Client: Which surface of the target does this minibinder cover? The target is an acylphosphatase from Ditrysia.

Target sequence: MLPRALVFLIATNVVKLNHCTAAIGAAMVNKAVDFEVFGKVQGVFFRKFTKEQADKLGVRGWCMNTAHGTVQGQLQGSEDNIQAMMNWLKSKGSPASEIERAEFRNQQSILELTFNDFTIRRE

Starting binder, 89 residues: SEEEAEHRRILRQERVVLRQLERELEQLEREHRRGPKDAADAERQERAKEATIEAFAAQIAVLKAVPEPEARRLLRRLERLMRILDALF

Predicted structure:
Amino acid sequence: MLPRALVFLIATNVVKLNHCTAAIGAAMVNKAVDFEVFGKVQGVFFRKFTKEQADKLGVRGWCMNTAHGTVQGQLQGSEDNIQAMMNWLKSKGSPASEIERAEFRNQQSILELTFNDFTIRRE
Amino acid sequence: SEEEAEHRRILRQERVVLRQLERELEQLEREHRRGPKDAADAERQERAKEATIEAFAAQIAVLKAVPEPEARRLLRRLERLMRILDALF
């Protein structure tokens, strides 16, 4: 609990130590992650099911098909929800998909969520 | 053999189902271009798309179990239809 609060130093709630320690630090940490999923993931409703899963988990962001046959996007949310979403992208996907691997890049803490929902982007 | 005769029966039925799915998909495409009339129609359209996805998954499973060249040809047809429906989301 306390180590997670330390990661959030900029919150300046440090001056109110008893208010920014365990619960706020752990609960308030937002994460952003870029992803790309490889395999048979286009033309099999992967983006639709990705949005469905993100909406269920409360994860925000976007996904789109790429010109080289993958699905890429960005996730924003709590650490726990992001981890659950990443696990889903790595191993489950849509029923007709065949995931070869998922790559995750640029994991970072963010102060504010910048997306309001999870969207499918086209072209 | 008896197994080969069963596979031929399955393939005959699968051709009929695929033609039905093609017609349903054509209707879903027309509805998508026009847009829903109201919230209830939007929900009906989404349910119809989801039912079609389920039908595609079921047909994939059946066709993968049939070791005949026609089953592979029908799978390719099915995959083309799936790409069309996938683009409507």
């Amino acid at each position: 609990m306390l180590p997670r609060a330390l990661v959030f130093l900029i919150a300046t709630n440090v001056v109110k130590l008893n208010h920014c320690t365990a619960a706020i630090g752990a609960a308030m940490v937002n994460k952003a992650v870029d992803f790309e999923v490889f395999g048979k993931v286009q033309g099999v409703f992967f983006r639709k099911f990705t949005k469905e899963q993100a909406d269920k988990l409360g994860v925000r962001g976007w996904c789109m098909n790429t010109a080289h046959g993958t699905v890429q996007g960005q996730l924003q949310g709590s650490e726990d929800n992001i981890q659950a979403m990443m696990n889903w992208l790595k191993s489950k996907g849509s029923p007709a998909s065949e995931i070869e691997r998922a790559e995750f890049r640029n994991q970072q803490s963010i102060l504010e969520l910048t997306f309001n929902d999870f969207t499918i982007r086209r072209e | 053999s008896e197994e080969e005769a069963e596979h031929r029966r399955i393939l005959r039925q699968e051709r009929v189902v695929l033609r039905q799915l093609e017609r349903e998909l054509e209707q879903l495409e027309r509805e998508h271009r026009r847009g829903p009339k109201d919230a209830a129609d939007a929900e009906r359209q989404e349910r119809a798309k989801e039912a079609t996805i389920e039908a595609f998954a079921a047909q994939i499973a059946v066709l993968k179990a049939v070791p005949e060249p026609e089953a592979r040809r029908l799978l390719r047809r099915l995959e083309r239809l799936m790409r069309i429906l996938d683009a409507l989301f």

Consultant: It covers the target's loop from K40 to F45 and the helix that follows, carrying R47, K48, F49 and E52. The binder's second helix contributes E50, I53, F56 and K64, its third helix E79, M82, R83, L85 and D86, and its tail F89. All structures and outcomes here are computed predictions, not laboratory measurements.

Client: Call the leading design the incumbent, and build each mutant on it. How does A39->P/E50->D/F89->Q compare with the start?

Consultant: It ranks far lower. The binder's F89 lies against target F45 and K48; glutamine keeps the K48 contact and a backbone hydrogen bond to target R122, but loses F45. D50 retains the salt bridge to K48, position 39 stays out of contact, and binder A57 gains a contact with target P95. The lost ring is a plausible cause, though the mutations are not separated here.

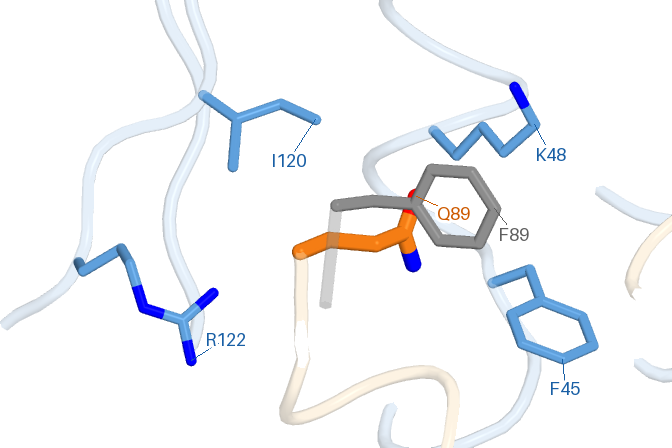
Binder mutation F89->Q near target F45, K48, I120 and R122, with the old side chain gray, the new one orange and target residues blue. Each close-up shows one of several predicted models, with close polar atoms joined by dashes; the description keeps to bonds found in a majority of the models.

Client: What about I53->V/I60->V/D86->R?

Consultant: A large predicted loss, and the binder can no longer be placed reliably. In the incumbent, I53 rests on target F45, K48 and F49, I60 grazes target A96, and D86 forms a salt bridge with target R47. Arginine at 86 would bring two positive charges together, which may contribute.

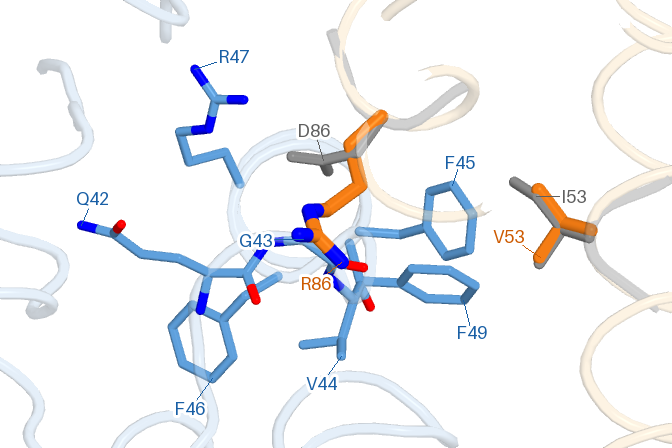
D86->R and I53->V, laid onto the incumbent's pose, near target G43, F45, R47 and F49.

Client: And D86->A alone?

Consultant: That ranks far worse, again without a dependable placement. Besides pairing with target R47, the aspartate sits against target G43 and F45 and hydrogen-bonds to the backbone of F45. Alanine can supply neither polar interaction, so losing the carboxylate appears to be costly even without a charge reversal.

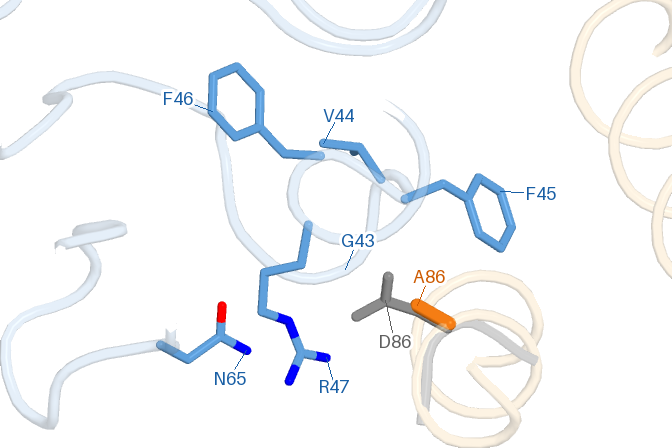
D86->A, laid onto the incumbent's pose, beside target G43 through R47 and N65.

Client: How does I53->V/E79->K/R83->K fare?

Consultant: It ranks lower. V53 still reaches target F45, K48 and F49, but K79 gives up the salt bridge to target K40, and K83 only brushes target G43, where arginine lay closer. The broken charge pair and the smaller side chain at 53 are both reasonable suspects.

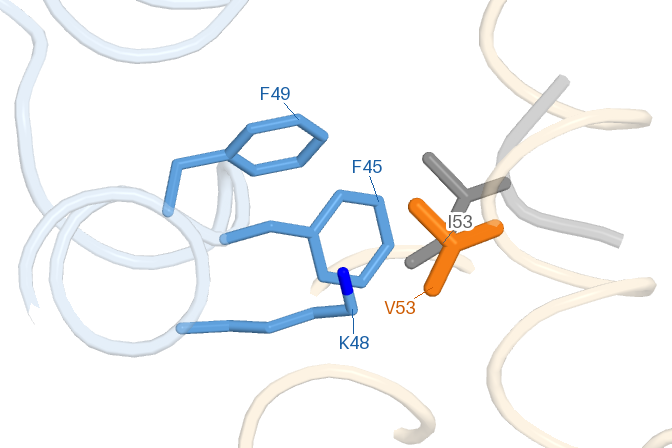
I53->V beside target F45, K48 and F49.

Client: What happens with E29->R/I53->M/F89->Q?

Consultant: It is expected to reduce affinity sharply. No trustworthy arrangement emerges, so there are no new contacts to read. Binder E29, on the first helix, has no steady partner in the incumbent, whereas I53 and F89 both touch target F45 and K48. This mutant cannot apportion the blame.

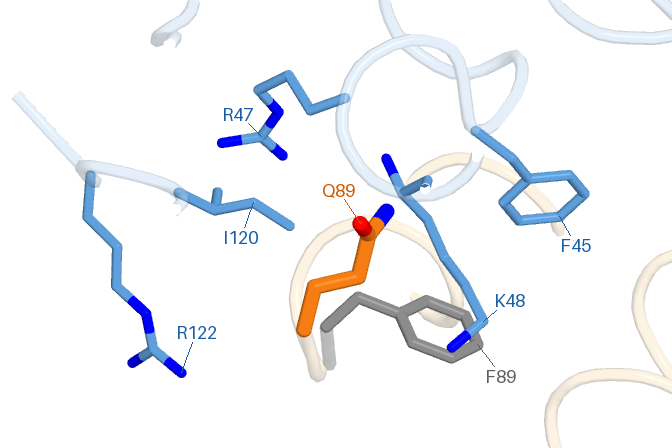
F89->Q from this triple mutant, with target F45, R47, K48, I120 and R122.

Client: What does F89->Q do by itself?

Consultant: It ranks far lower and also leaves the binder's position uncertain. This mutation is therefore enough to account for a large loss in both earlier mutants containing it. A polar amide is presumably a poor substitute for a ring that covers target F45 and lies along target K48.

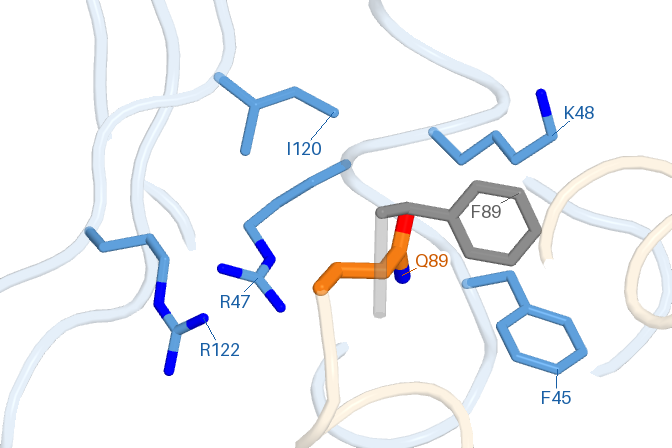
The single mutation F89->Q near target F45, R47, K48, I120 and R122.

Client: Where does E50->D/I53->M/E54->Y land?

Consultant: It ranks higher and becomes the incumbent, so all three mutations carry forward. Binder E54 has no steady contact, but Y54 leans on target F49 and hydrogen-bonds to target E52, a pairing suited to a ring tipped with a hydroxyl. M53 keeps isoleucine's partners, and D50 still pairs with target K48 while sitting near the like charge of E52. Binder A57 also meets target P95, and binder L88 gains a backbone hydrogen bond to target R122. Tyrosine makes the most visible difference, but the gain belongs to the set.

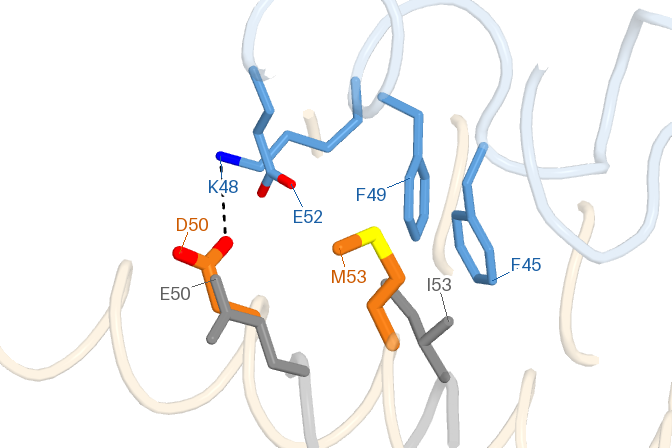
I53->M and E50->D with target F45, K48, F49 and E52.

Client: On that background, what of R83->G?

Consultant: The ranking is essentially unchanged. Arginine rests against target G43, while glycine hardly reaches it, which suggests that this contact adds little.

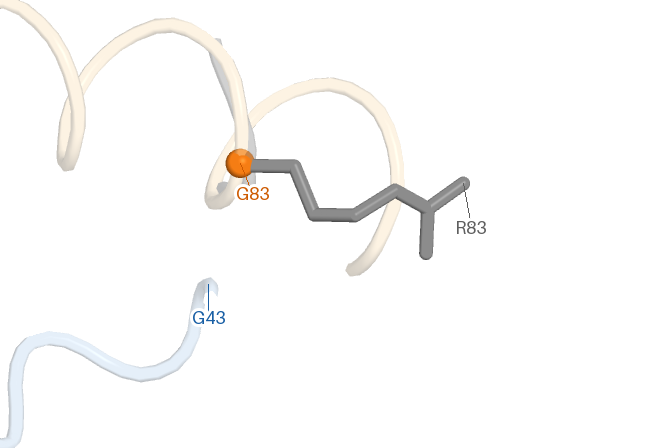
R83->G beside target G43.

Client: And F89->S?

Consultant: This is a large predicted loss. Serine keeps the backbone hydrogen bond to target R122 but touches neither F45 nor K48 on the target, and binder L88 loses its own bond to R122. The backbone interaction at 89 seems unable to compensate for the missing hydrophobic side chain.

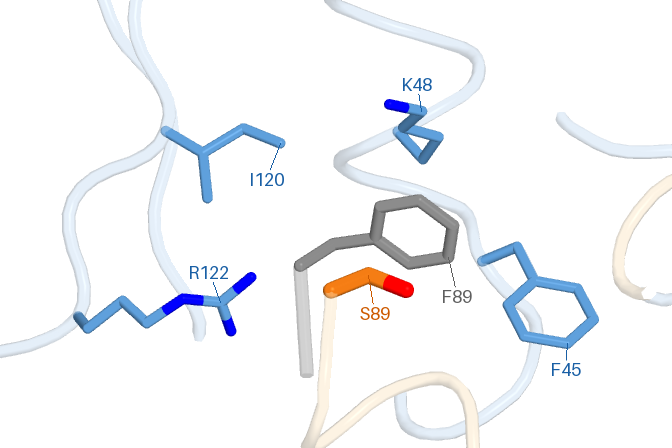
F89->S with target F45, K48, I120 and R122.

Client: How about E46->Q/A87->R/F89->Q?

Consultant: It ranks far worse. Binder Q46 only skims target K48, and R87 is as marginal against target R122 as alanine is. Q89 keeps just its backbone bond to R122, while the one from binder L88 disappears. Given its effect alone, F89->Q is the likely cause, and the other mutations do not rescue it.

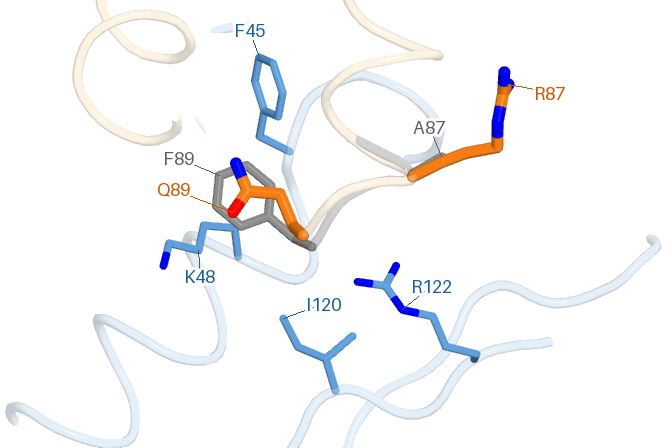
F89->Q and A87->R near target F45, K48, I120 and R122.

Client: What does F56->L give?

Consultant: A predicted loss. Both side chains contact target F45, so the contacts alone don't explain it. Leucine is shorter and branched, and may fit that ring less closely.

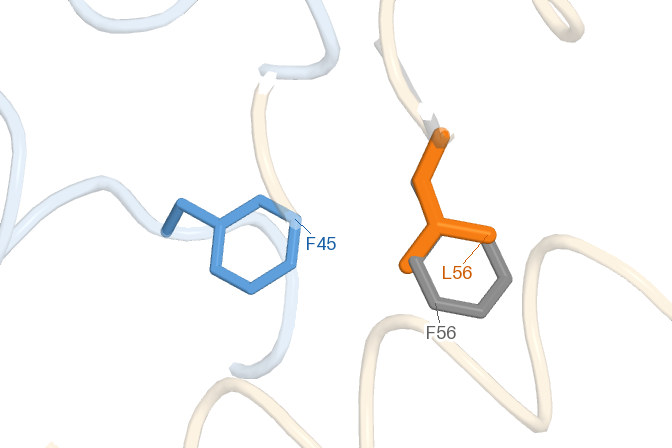
F56->L beside target F45.

Client: And M53->L/Y54->R/K64->L?

Consultant: That mutant ranks far lower, with no reliable docking arrangement. It alters both binder residues that lie on target F49, including the tyrosine bonded to target E52. Binder K64 pairs with target E98 in the starting design but has no steady contact in this incumbent, so positions 53 and 54 are the likelier sources of the loss.

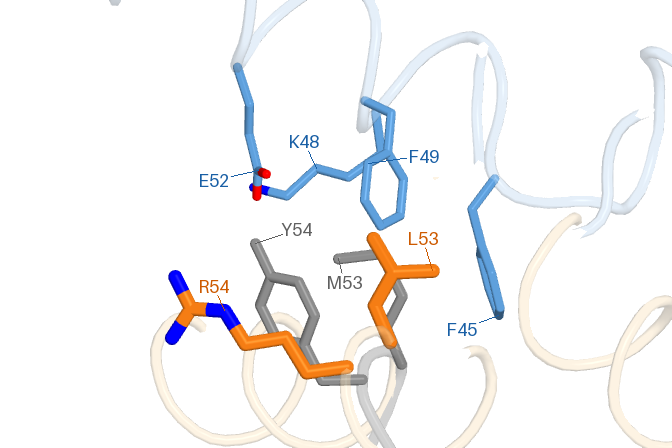
M53->L and Y54->R, laid onto the incumbent's pose, with target F45, K48, F49 and E52.

Client: What is the outcome for A5->R?

Consultant: It ranks about level with the incumbent. Position 5 is on the binder's first helix, and neither side chain engages the target, which fits a neutral result.

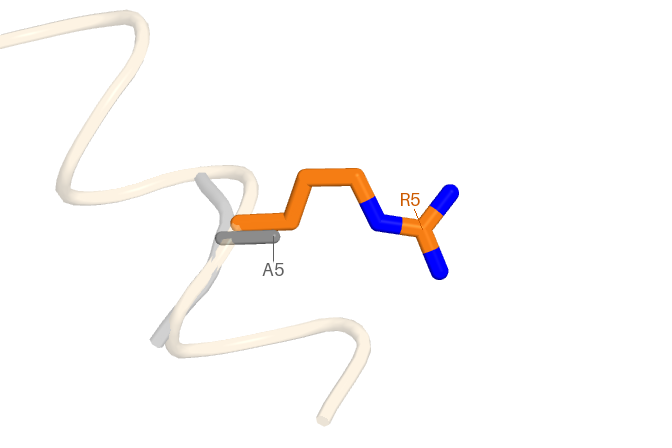
A5->R, with no target residue near enough to be drawn.

Client: How does Y54->M do?

Consultant: It is expected to reduce affinity. Methionine holds neither the contact with target F49 nor the hydrogen bond to target E52. Binder F56 also loses target F45, and binder A57 loses target P95, so tyrosine may help seat this whole stretch of helix. This supports a role for Y54 itself, without separating its ring from its hydroxyl.

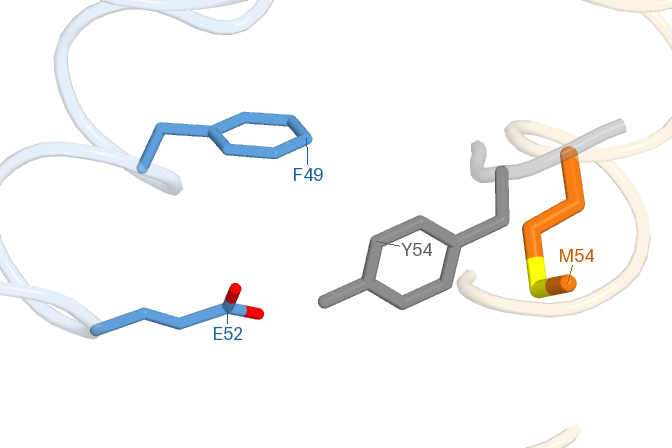
Y54->M with target F49 and E52.

Client: What about L85->M/D86->F/F89->Y?

Consultant: It ranks far worse. All three new side chains touch target F45, but F86 lacks aspartate's hydrogen bond to that residue's backbone and its salt bridge to target R47, while Y89 loses target K48 and R122. Elsewhere, binder Y54 gains packing against target K48 and E52, and binder I60 against target P95, while binder F56 and M82 lose target F45 and V44 respectively. The added packing apparently cannot replace what is lost, in line with D86->A.

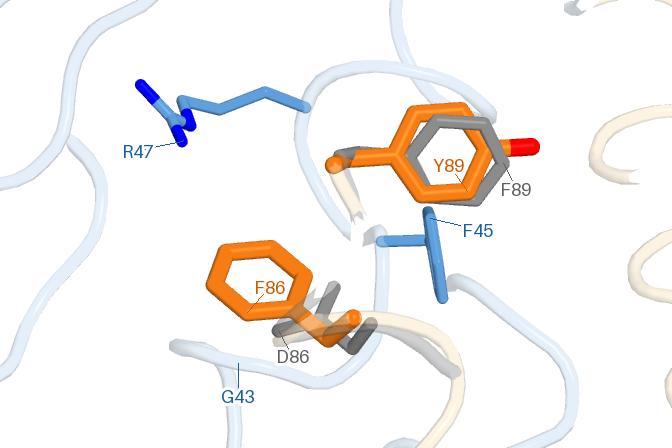
D86->F and F89->Y, with the old binder laid onto the new pose, near target G43, F45 and R47.

Client: And F56->M?

Consultant: A predicted gain, making this the new incumbent. Methionine contacts target F45, just as phenylalanine and leucine do, so the partner's identity doesn't explain the order. Perhaps its long, unbranched chain adapts to the ring better than either a rigid aromatic or a shorter, branched side chain.

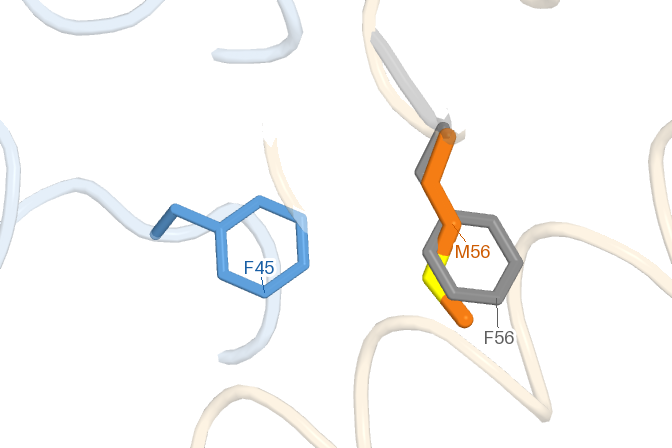
F56->M beside target F45.

Client: Which design ranks highest overall?

Consultant: This one, carrying E50->D/I53->M/E54->Y/F56->M. It ranks far better than the start, and its interface is predicted with confidence.

Its sequence is: SEEEAEHRRILRQERVVLRQLERELEQLEREHRRGPKDAADAERQERAKDATMYAMAAQIAVLKAVPEPEARRLLRRLERLMRILDALF

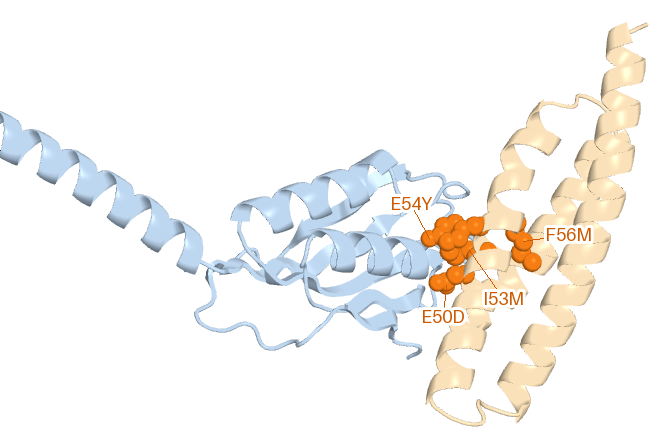
The whole final complex, with the target pale blue, the binder pale orange and side chains that differ from the start as orange spheres.

Client: So what does this target want from a binder?

Consultant: The predictions favor hydrophobic side chains around target F45, supplied by binder M53, M56, M82, L85 and F89, with a polar anchor alongside. The strongest evidence is for aspartate at 86, which bonds to the target's loop backbone and R47, and phenylalanine at 89, which spans target F45 and K48. At binder position 54 they favor tyrosine, reaching target F49 and E52, and at 56 methionine over phenylalanine over leucine. Acidic residues at binder 50 and 79 complement target K48 and K40, although neither position, nor 53, is varied alone.

They disfavor removing the carboxylate at 86 or placing a small or polar residue at 89, and possibly reversing the charge at 79. Binder positions 5 and 83 tolerate the mutations tried there.